# Reading a binder's grip on Holin

The target, Holin, has a single tryptophan, and it stands near one end of the groove where this binder lies. Around it are isoleucine, leucine and methionine side chains, with arginines spaced along the groove's edges. Holins are phage proteins that make holes in the bacterial membrane. The binder is a minibinder of 82 residues. All structures and changes in binding described here are computed; none has been measured.

Target sequence: MNFDFSQFGESLTALIVALTGLLAGSAKLRSDKQAAQGDRFKQLEEKVDKIGAKLDAERAARRRSEDRAHRLSLGLASALSRLEDIYDWIRTGMRPPPPDTHDLSDLRKLIESDS

Starting binder sequence: MEKLKLKIPEIIREIADKVIKFKEVKGELARASKKGNISKEEIIEIYDKFLLEFLKDLLEKFEELDEYIEEYVEEEEEEEEE

Backbone model:
């Protein structure tokens, strides 16, 4: 079960999606029980509207979390590529010019935007 | 010059060691998630925080490395002009 970062992120996303589906199923079951005991279809419609709003908010939050995870994964890949390039440069004799990977501003911006 | 030729590989080795430790911790988190010891929301928060801190650590080391590489290149260019 030792997967790389991209596969680990995909597993977490799948778990989040499954959990969201389970919550939607629980909300539907709860609404049906209230309709059987409760007043009117109007109460059920209000609860369905509230559940829909909660699902929309949860979807937005999940999208923001997935975007953040994706950006961090790209930053990690960029950092590892930089490490490999510099390592190869060292192994081949450290002859100028060094690999064109010196600009860290992109990584710095990534870190600051996610904080 | 000779200090820089030793220092730069030393920093690269330190960075590689950090990457190895990061991969080990990621594996421990994946195993804990599989055992059900940590909720899925906690796993997401822990992983994102851990990855962000790791990238901050790498950034600091790469900044240090860039300073040494720049100094080394300047010294090599001076020697080639002679």
């Amino acid at each position: 079960m030792n997967f790389d970062f991209s596969q680990f992120g995909e597993s977490l996303t799948a778990l989040i999606v499954a959990l969201t589906g389970l919550l939607a199923g629980s909300a539907k079951l709860r609404s049906d029980k209230q309709a059987a005991q409760g007043d009117r279809f109007k109460q059920l419609e209000e609860k369905v509207d509230k559940i829909g709003a909660k699902l929309d908010a949860e979807r937005a939050a999940r999208r923001r979390s997935e975007d953040r995870a994706h950006r961090l994964s790209l930053g990690l890949a960029s950092a590892l590529s930089r490490l490999e390039d510099i390592y190869d440069w060292i192994r081949t004799g450290m002859r100028p010019p060094p690999p064109d990977t010196h600009d860290l501003s992109d990584l710095r911006k990534l870190i600051e935007s996610d904080s | 010059m000779e200090k820089l030729k030793l220092k730069i590989p030393e920093i690269i080795r330190e960075i590689a060691d950090k990457v190895i430790k990061f991969k080990e911790v990621k594996g421990e988190l994946a195993r804990a998630s599989k055992k059900g010891n940590i909720s899925k929301e906690e796993i997401i928060e822990i992983y994102d925080k851990f990855l962000l801190e790791f990238l901050k650590d790498l950034l600091e080391k790469f900044e240090e490395l860039d300073e040494y590489i720049e100094e080394y290149v300047e010294e090599e260019e001076e020697e080639e002009e002679e």

## The groove from Trp89 to Arg68

The tryptophan is Trp89. Two binder helices lie in the groove. On helix 1, Ile8, Pro9, Ile12, Ile15, Val19 and Phe22 follow the target from Met94 and Ile90 down to Leu76. Helix 2 runs the other way: Asp48 pairs with the target's Arg68, Leu51, Leu52, Leu55 and Leu59 cover its leucines and Ile111, and Tyr72 reaches Trp89. Glu63 and Asp66 face Arg108 and Arg82. This starting design is the first current lead.

## The arginine edge and the Trp89 end

Step 1 makes I43S/E63W/D66I, all on helix 2. Ile43 has no steady contact with the target. Glu63 lies against Leu104 and forms a salt bridge with Arg108, while Asp66 forms one with Arg82. Probably, I43S/E63W/D66I leaves the binder binding the target less tightly, so the current lead stays. Trp63 still covers Leu104 and Arg108 and adds Ser105, and Ile66 moves to Thr101. The likely cost is the loss of two negative charges facing arginines, though the mutations are not separated.

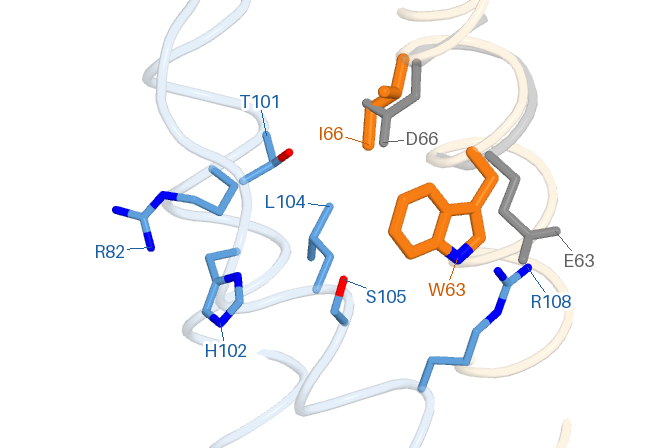
E63W and D66I beside the target's Arg82, Thr101, Leu104 and Arg108, with the old side chains in gray, the new ones in orange and the target's residues in blue. Throughout, dashed lines are the polar contacts of just the one model drawn; the description keeps to bonds found in a majority of the models.

Step 2 makes F22Y/K34V/F62W. On helix 1, Phe22 touches the target's Leu76 and Lys34 touches nothing steadily. On helix 2, Phe62 sits among Ala79, Arg82, Leu83 and Leu104. Predicted status of F22Y/K34V/F62W: affinity strongly diminished versus the current lead, which stays. The model no longer places this binder with confidence, so there are no new contacts to read. Tryptophan may be too bulky for the space phenylalanine fills, but any of the three could be at fault.

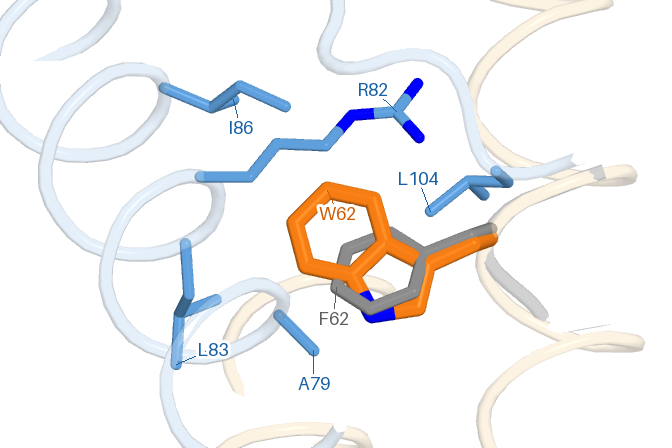
F62W beside the target's Ala79, Arg82, Leu83, Ile86 and Leu104.

Step 3 makes Y72R near the end of helix 2. Tyr72 lies against the target's Trp89 and Met94, and its side chain hydrogen-bonds to the backbone of Met94. Y72R: a much worse binder, by prediction, and the current lead stays. No reliable pose remains. Arginine is charged and lacks an aromatic ring, which probably suits Trp89 and Met94 poorly.

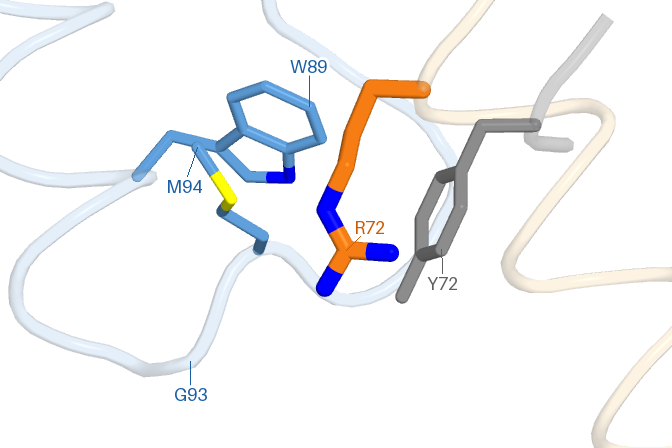
Y72R beside the target's Trp89, Gly93 and Met94.

Step 4 makes E63Q alone, at the residue that touches the target's Leu104 and pairs with Arg108. E63Q leaves the binder's predicted hold on the target looser than the current lead's, and the lead is kept. Gln63 has no lasting contact with the target, and on helix 1 Pro9 loses Ile90 and Ile12 loses Tyr87. Glutamine is close to glutamate in size but uncharged, so the missing charge is the likely reason.

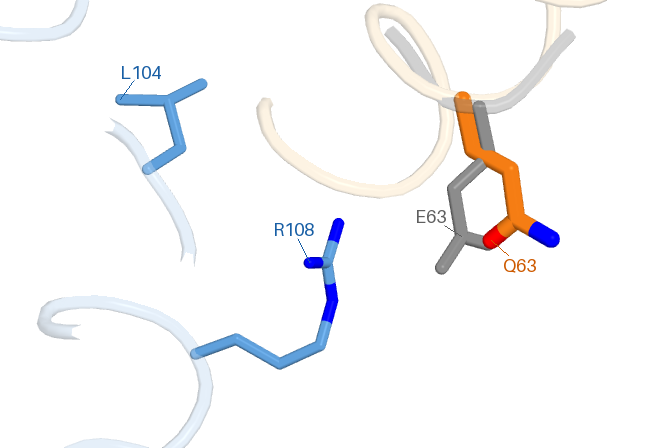
E63Q beside the target's Leu104 and Arg108.

Step 5 makes E63L/L65R/E76L on helix 2. Glu63 has the contacts just described, Leu65 rests on the target's Ile86, and Glu76 lies against Pro96. Probably, E63L/L65R/E76L leaves the binder binding the target far less tightly, and the current lead stays. The predicted pose dissolves. L65R puts a charge where a greasy side chain met Ile86, and E63L removes one facing Arg108; either may contribute, and the step cannot divide the blame.

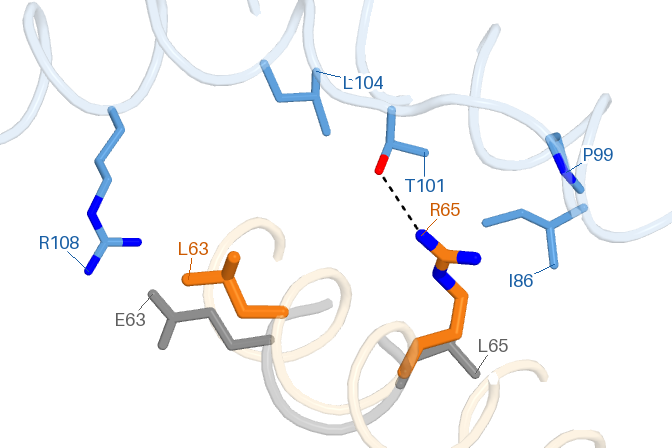
L65R and E63L beside the target's Ile86, Leu104 and Arg108.

## The greasy floor: Leu76, Leu83, Leu104 and Ile111

Step 6 makes L55S, in the middle of helix 2. Leu55 fills space between the target's Leu76 and Ile111. Predicted status of L55S: affinity diminished versus the current lead, which stays. Ser55 keeps Ile111 but loses Leu76. Nearby, Leu59 lets go of Leu107, while Ile44 gains Arg62 and Leu51 gains Ala69. Serine is small and polar, so it probably fills this greasy spot poorly.

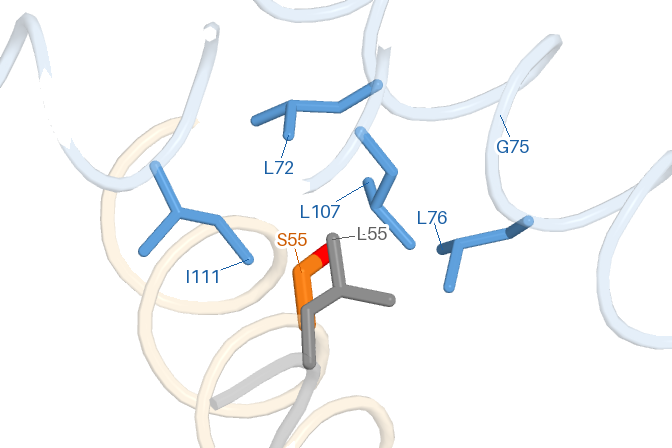
L55S beside the target's Leu72, Leu76, Leu107 and Ile111.

Step 7 makes L29I/K34L/F62W. Leu29 and Lys34, on helix 1, have no steady contact with the target; Phe62 sits among Ala79, Arg82, Leu83 and Leu104. L29I/K34L/F62W: a much worse binder, as modelled, and the current lead stays. Again the model finds no dependable pose. F62W also appears in step 2, with different partners except at position 34, so tryptophan's extra bulk is a reasonable suspect, but not an isolated one.

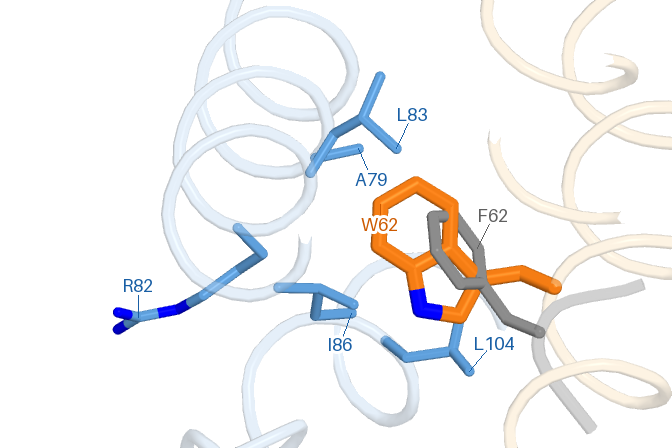
F62W, as made alongside L29I and K34L, beside the target's Ala79, Arg82, Leu83 and Leu104.

Step 8 makes F62M alone, at the same phenylalanine. F62M leaves the binder's expected hold on the target looser than the current lead's, and the lead is kept. Met62 still touches Ala79, Leu83 and Leu104 but not Arg82. The whole pose shifts, and Ile12 on helix 1 loses Leu83 and Tyr87. Methionine is greasy but has no ring, so it probably fills the site less well than phenylalanine.

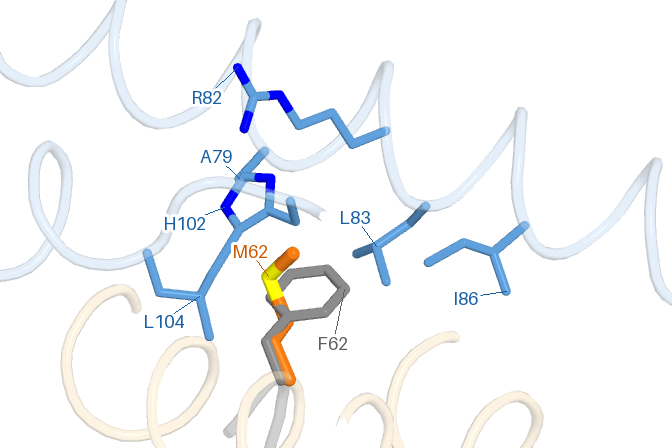
F62M beside the target's Ala79, Arg82, Leu83 and Leu104.

Step 9 makes D66E alone, at the aspartate paired with the target's Arg82. Probably, D66E leaves the binder binding the target far less tightly, and the current lead stays. The pose can no longer be trusted. Glutamate keeps the negative charge and is only longer, so lost charge cannot be the reason; the added length may not fit. The size of the drop remains surprising, since D66I in step 1 keeps a readable pose.

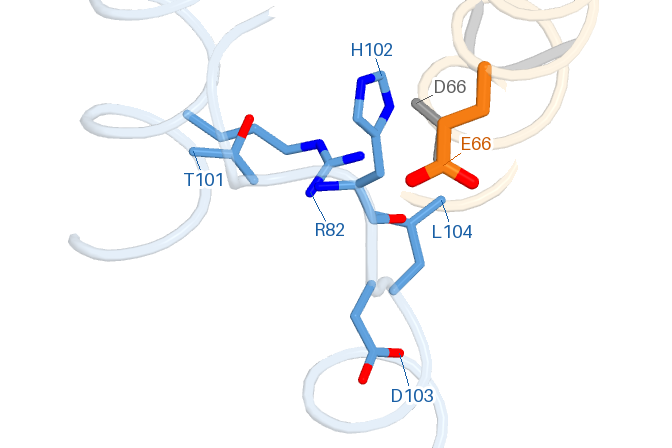
D66E, laid onto the earlier design's pose, beside the target's Arg82, Thr101 and Leu104.

Step 10 makes L52Y/L55V/L65M on helix 2. Leu52 touches the target's Ile111 and Asp114, Leu55 touches Leu76 and Ile111, and Leu65 touches Ile86. Predicted status of L52Y/L55V/L65M: affinity diminished versus the current lead, which stays. No clear pose emerges to show why. Valine is smaller than leucine and may leave Leu76 or Ile111 less covered, but the three mutations come together.

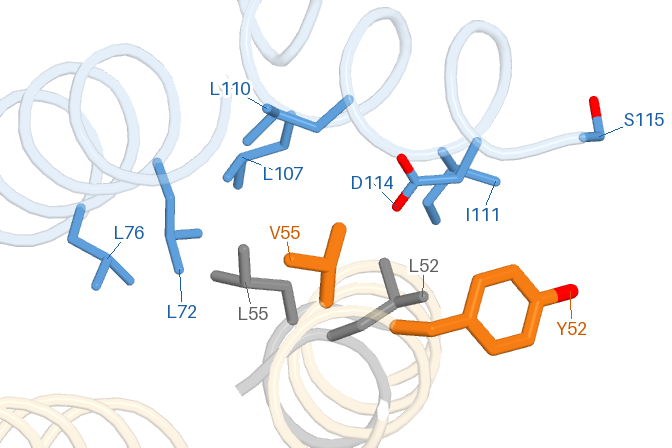
L55V and L52Y beside the target's Leu76, Leu107, Ile111 and Asp114.

## The start of helix 2, near Ser65

Step 11 makes E41Q, at a residue with no steady contact with the target. E41Q: no real change in predicted binding, and the current lead stays. Gln41 also stands clear of the target, which fits the flat result.

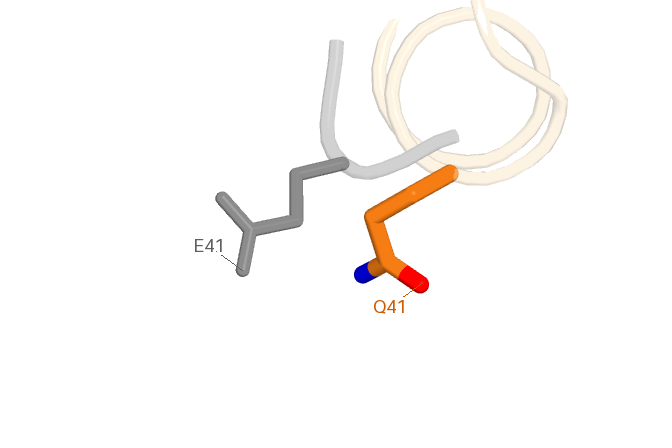
E41Q, with no target residue close enough to be drawn.

Step 12 makes E41Q/I44T/F54L. Glu41 is clear of the target, Ile44 only grazes Ser65, and Phe54 rests on Leu76. E41Q/I44T/F54L leaves the binder's predicted hold on the target tighter than before, and this design becomes the current lead. Thr44 still only grazes Ser65, and Leu54 touches Leu76 more lightly than phenylalanine did. The contacts therefore do not explain the gain. E41Q alone does little, so I44T, F54L or the combination probably matters.

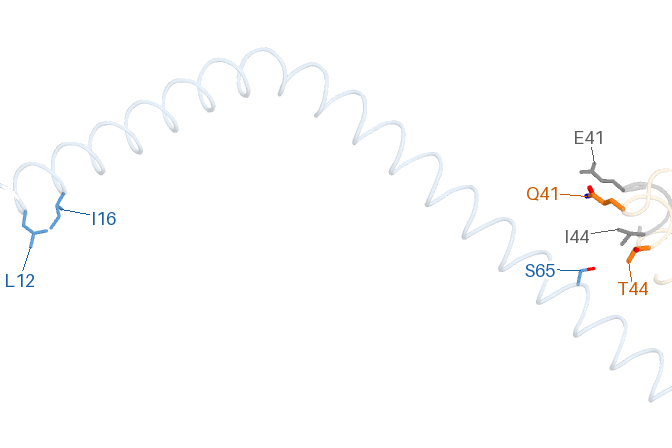
I44T and E41Q beside the target's Leu12, Ile16 and Ser65.

## Both helices against Ile90, Arg82 and Leu104

Step 13 makes I8N/P9I/D66W. On helix 1, Ile8 touches the target's Ile90 and Met94, and Pro9 touches Ile90. On helix 2, Asp66 pairs with Arg82. Probably, I8N/P9I/D66W leaves the binder binding the target far less tightly, and the current lead from step 12 stays. The binder has no settled position in the model. I8N sets a polar side chain against greasy ones and D66W removes a charge facing Arg82; both are plausible costs, neither isolated.

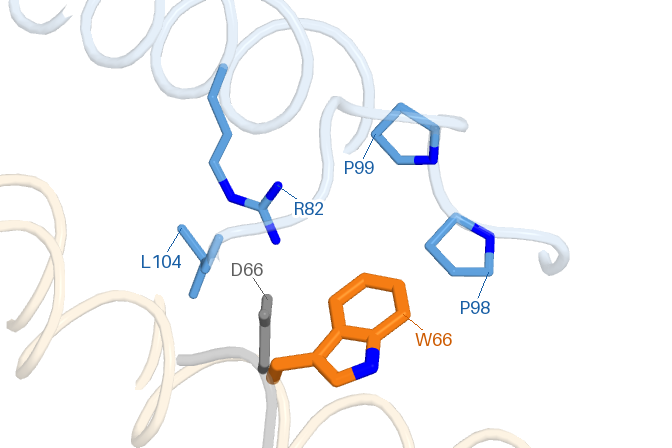
D66W, laid onto the earlier design's pose, beside the target's Arg82, Pro98 and Leu104.

Step 14 makes I12S/T44N/L59M. Ile12 lies among the target's Leu83, Ile86 and Ile90, Thr44 grazes Ser65, and Leu59 covers Leu104, Leu107, Arg108 and Ile111. Predicted status of I12S/T44N/L59M: affinity strongly diminished versus the current lead, which stays. Position 12 now meets only Tyr87, partly through a hydrogen bond from its own backbone. Met59 loses Leu104, and Asn44 still only grazes Ser65. Small, polar serine probably gives up much greasy contact, though L59M may add to the loss.

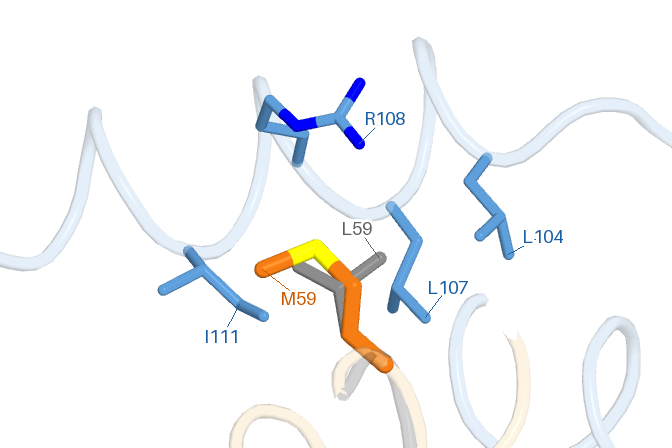
L59M beside the target's Leu104, Leu107, Arg108 and Ile111.

Step 15 makes L51V/L55R/E76R on helix 2. Leu51 touches the target's Leu72 and Leu76, Leu55 touches those two plus Leu107 and Ile111, and Glu76 touches Pro96. L51V/L55R/E76R: a much worse binder, by prediction, and the current lead stays. No firm pose survives. A charged arginine at 55 is poorly matched to four greasy neighbors and is a likely contributor, but its partners changed too.

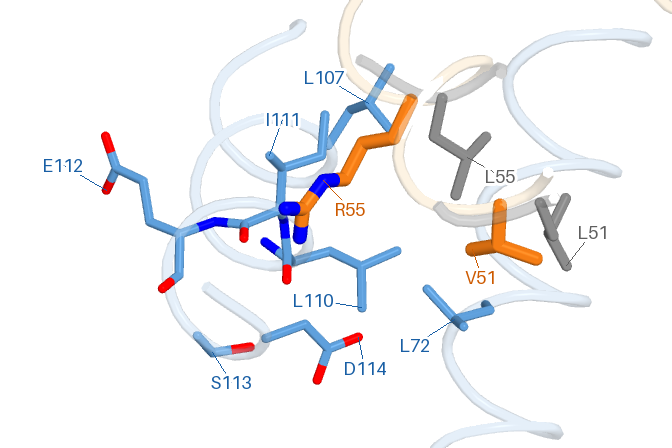
L55R and L51V, laid onto the earlier design's pose, beside the target's Leu72, Leu107 and Ile111.

Step 16 makes I8L alone, at the helix 1 residue touching the target's Ile90 and Met94. I8L leaves the binder's modelled hold on the target much looser than the current lead's, and the lead is kept. The pose shifts: Leu8 touches Tyr87 and Ile90, Leu4 takes up Met94, Ile12 loses Ile86 and Ile90, and Val19 loses Leu80. Leucine is as greasy as isoleucine, so the difference is probably one of shape.

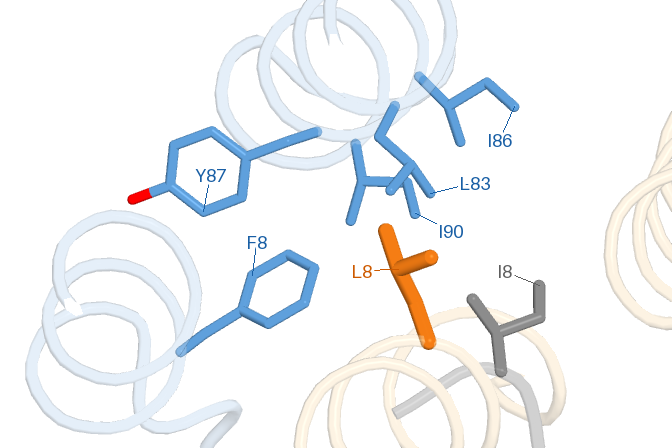
I8L beside the target's Leu83, Ile86, Tyr87 and Ile90, with the old binder laid onto the new pose.

## Arg68 and the upper turn of helix 2

Step 17 makes K49D, at a lysine with no steady contact with the target. Probably, K49D leaves the binder binding the target more tightly, and it becomes the current lead. Asp49 forms a salt bridge with the target's Arg68, replacing the one from Asp48, and Leu55 gains Gly75. The likely reason is charge: a negative side chain suits Arg68 better than a positive one.

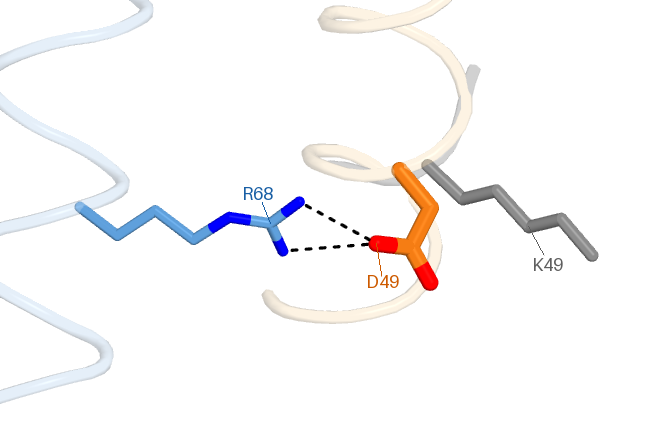
K49D beside the target's Arg68.

The step 17 design is the best overall, and its binding is predicted to be far stronger than the starting design's. It carries E41Q, I44T, F54L and K49D.

Final binder sequence: MEKLKLKIPEIIREIADKVIKFKEVKGELARASKKGNISKQEITEIYDDFLLELLKDLLEKFEELDEYIEEYVEEEEEEEEE

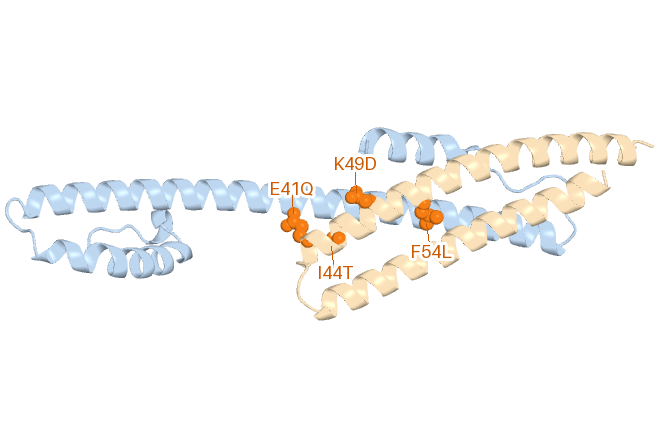
The whole final complex, with the target in pale blue, the binder in pale orange and the side chains that differ from the start as orange spheres.

## What this target wants from a binder

The predictions favor two helices that are greasy along the groove and negatively charged where they meet its arginines. On helix 1, isoleucine at 8 is favored over even leucine. Isoleucine at 12 looks valuable against Leu83, Ile86 and Ile90, though serine was tried there only in company.

On helix 2, leucine at 55 is favored: serine alone weakens predicted binding, and valine and arginine both appear in weaker combinations. Leucines at 51, 52, 59 and 65 cover similar greasy ground, but no mutation there was tested alone. Phenylalanine at 62 is favored over methionine, and tryptophan fares badly in both combinations that include it. Tyrosine at 72, against Trp89 and Met94, should not become arginine.

Charge needs equal care. Glutamate at 63 is favored opposite Arg108, where losing the charge alone is costly. Aspartate at 66 is favored opposite Arg82, and even glutamate is predicted to be a poor substitute. Aspartate at 49 is favored over lysine near Arg68.

Position 41 tolerates glutamate or glutamine. Threonine at 44 and leucine at 54 arrive with a predicted gain that remains unexplained, so they are worth keeping together until each is tested alone. What to avoid, on these predictions, is polar or charged side chains on the greasy floor, and the loss of negative charge opposite the arginines.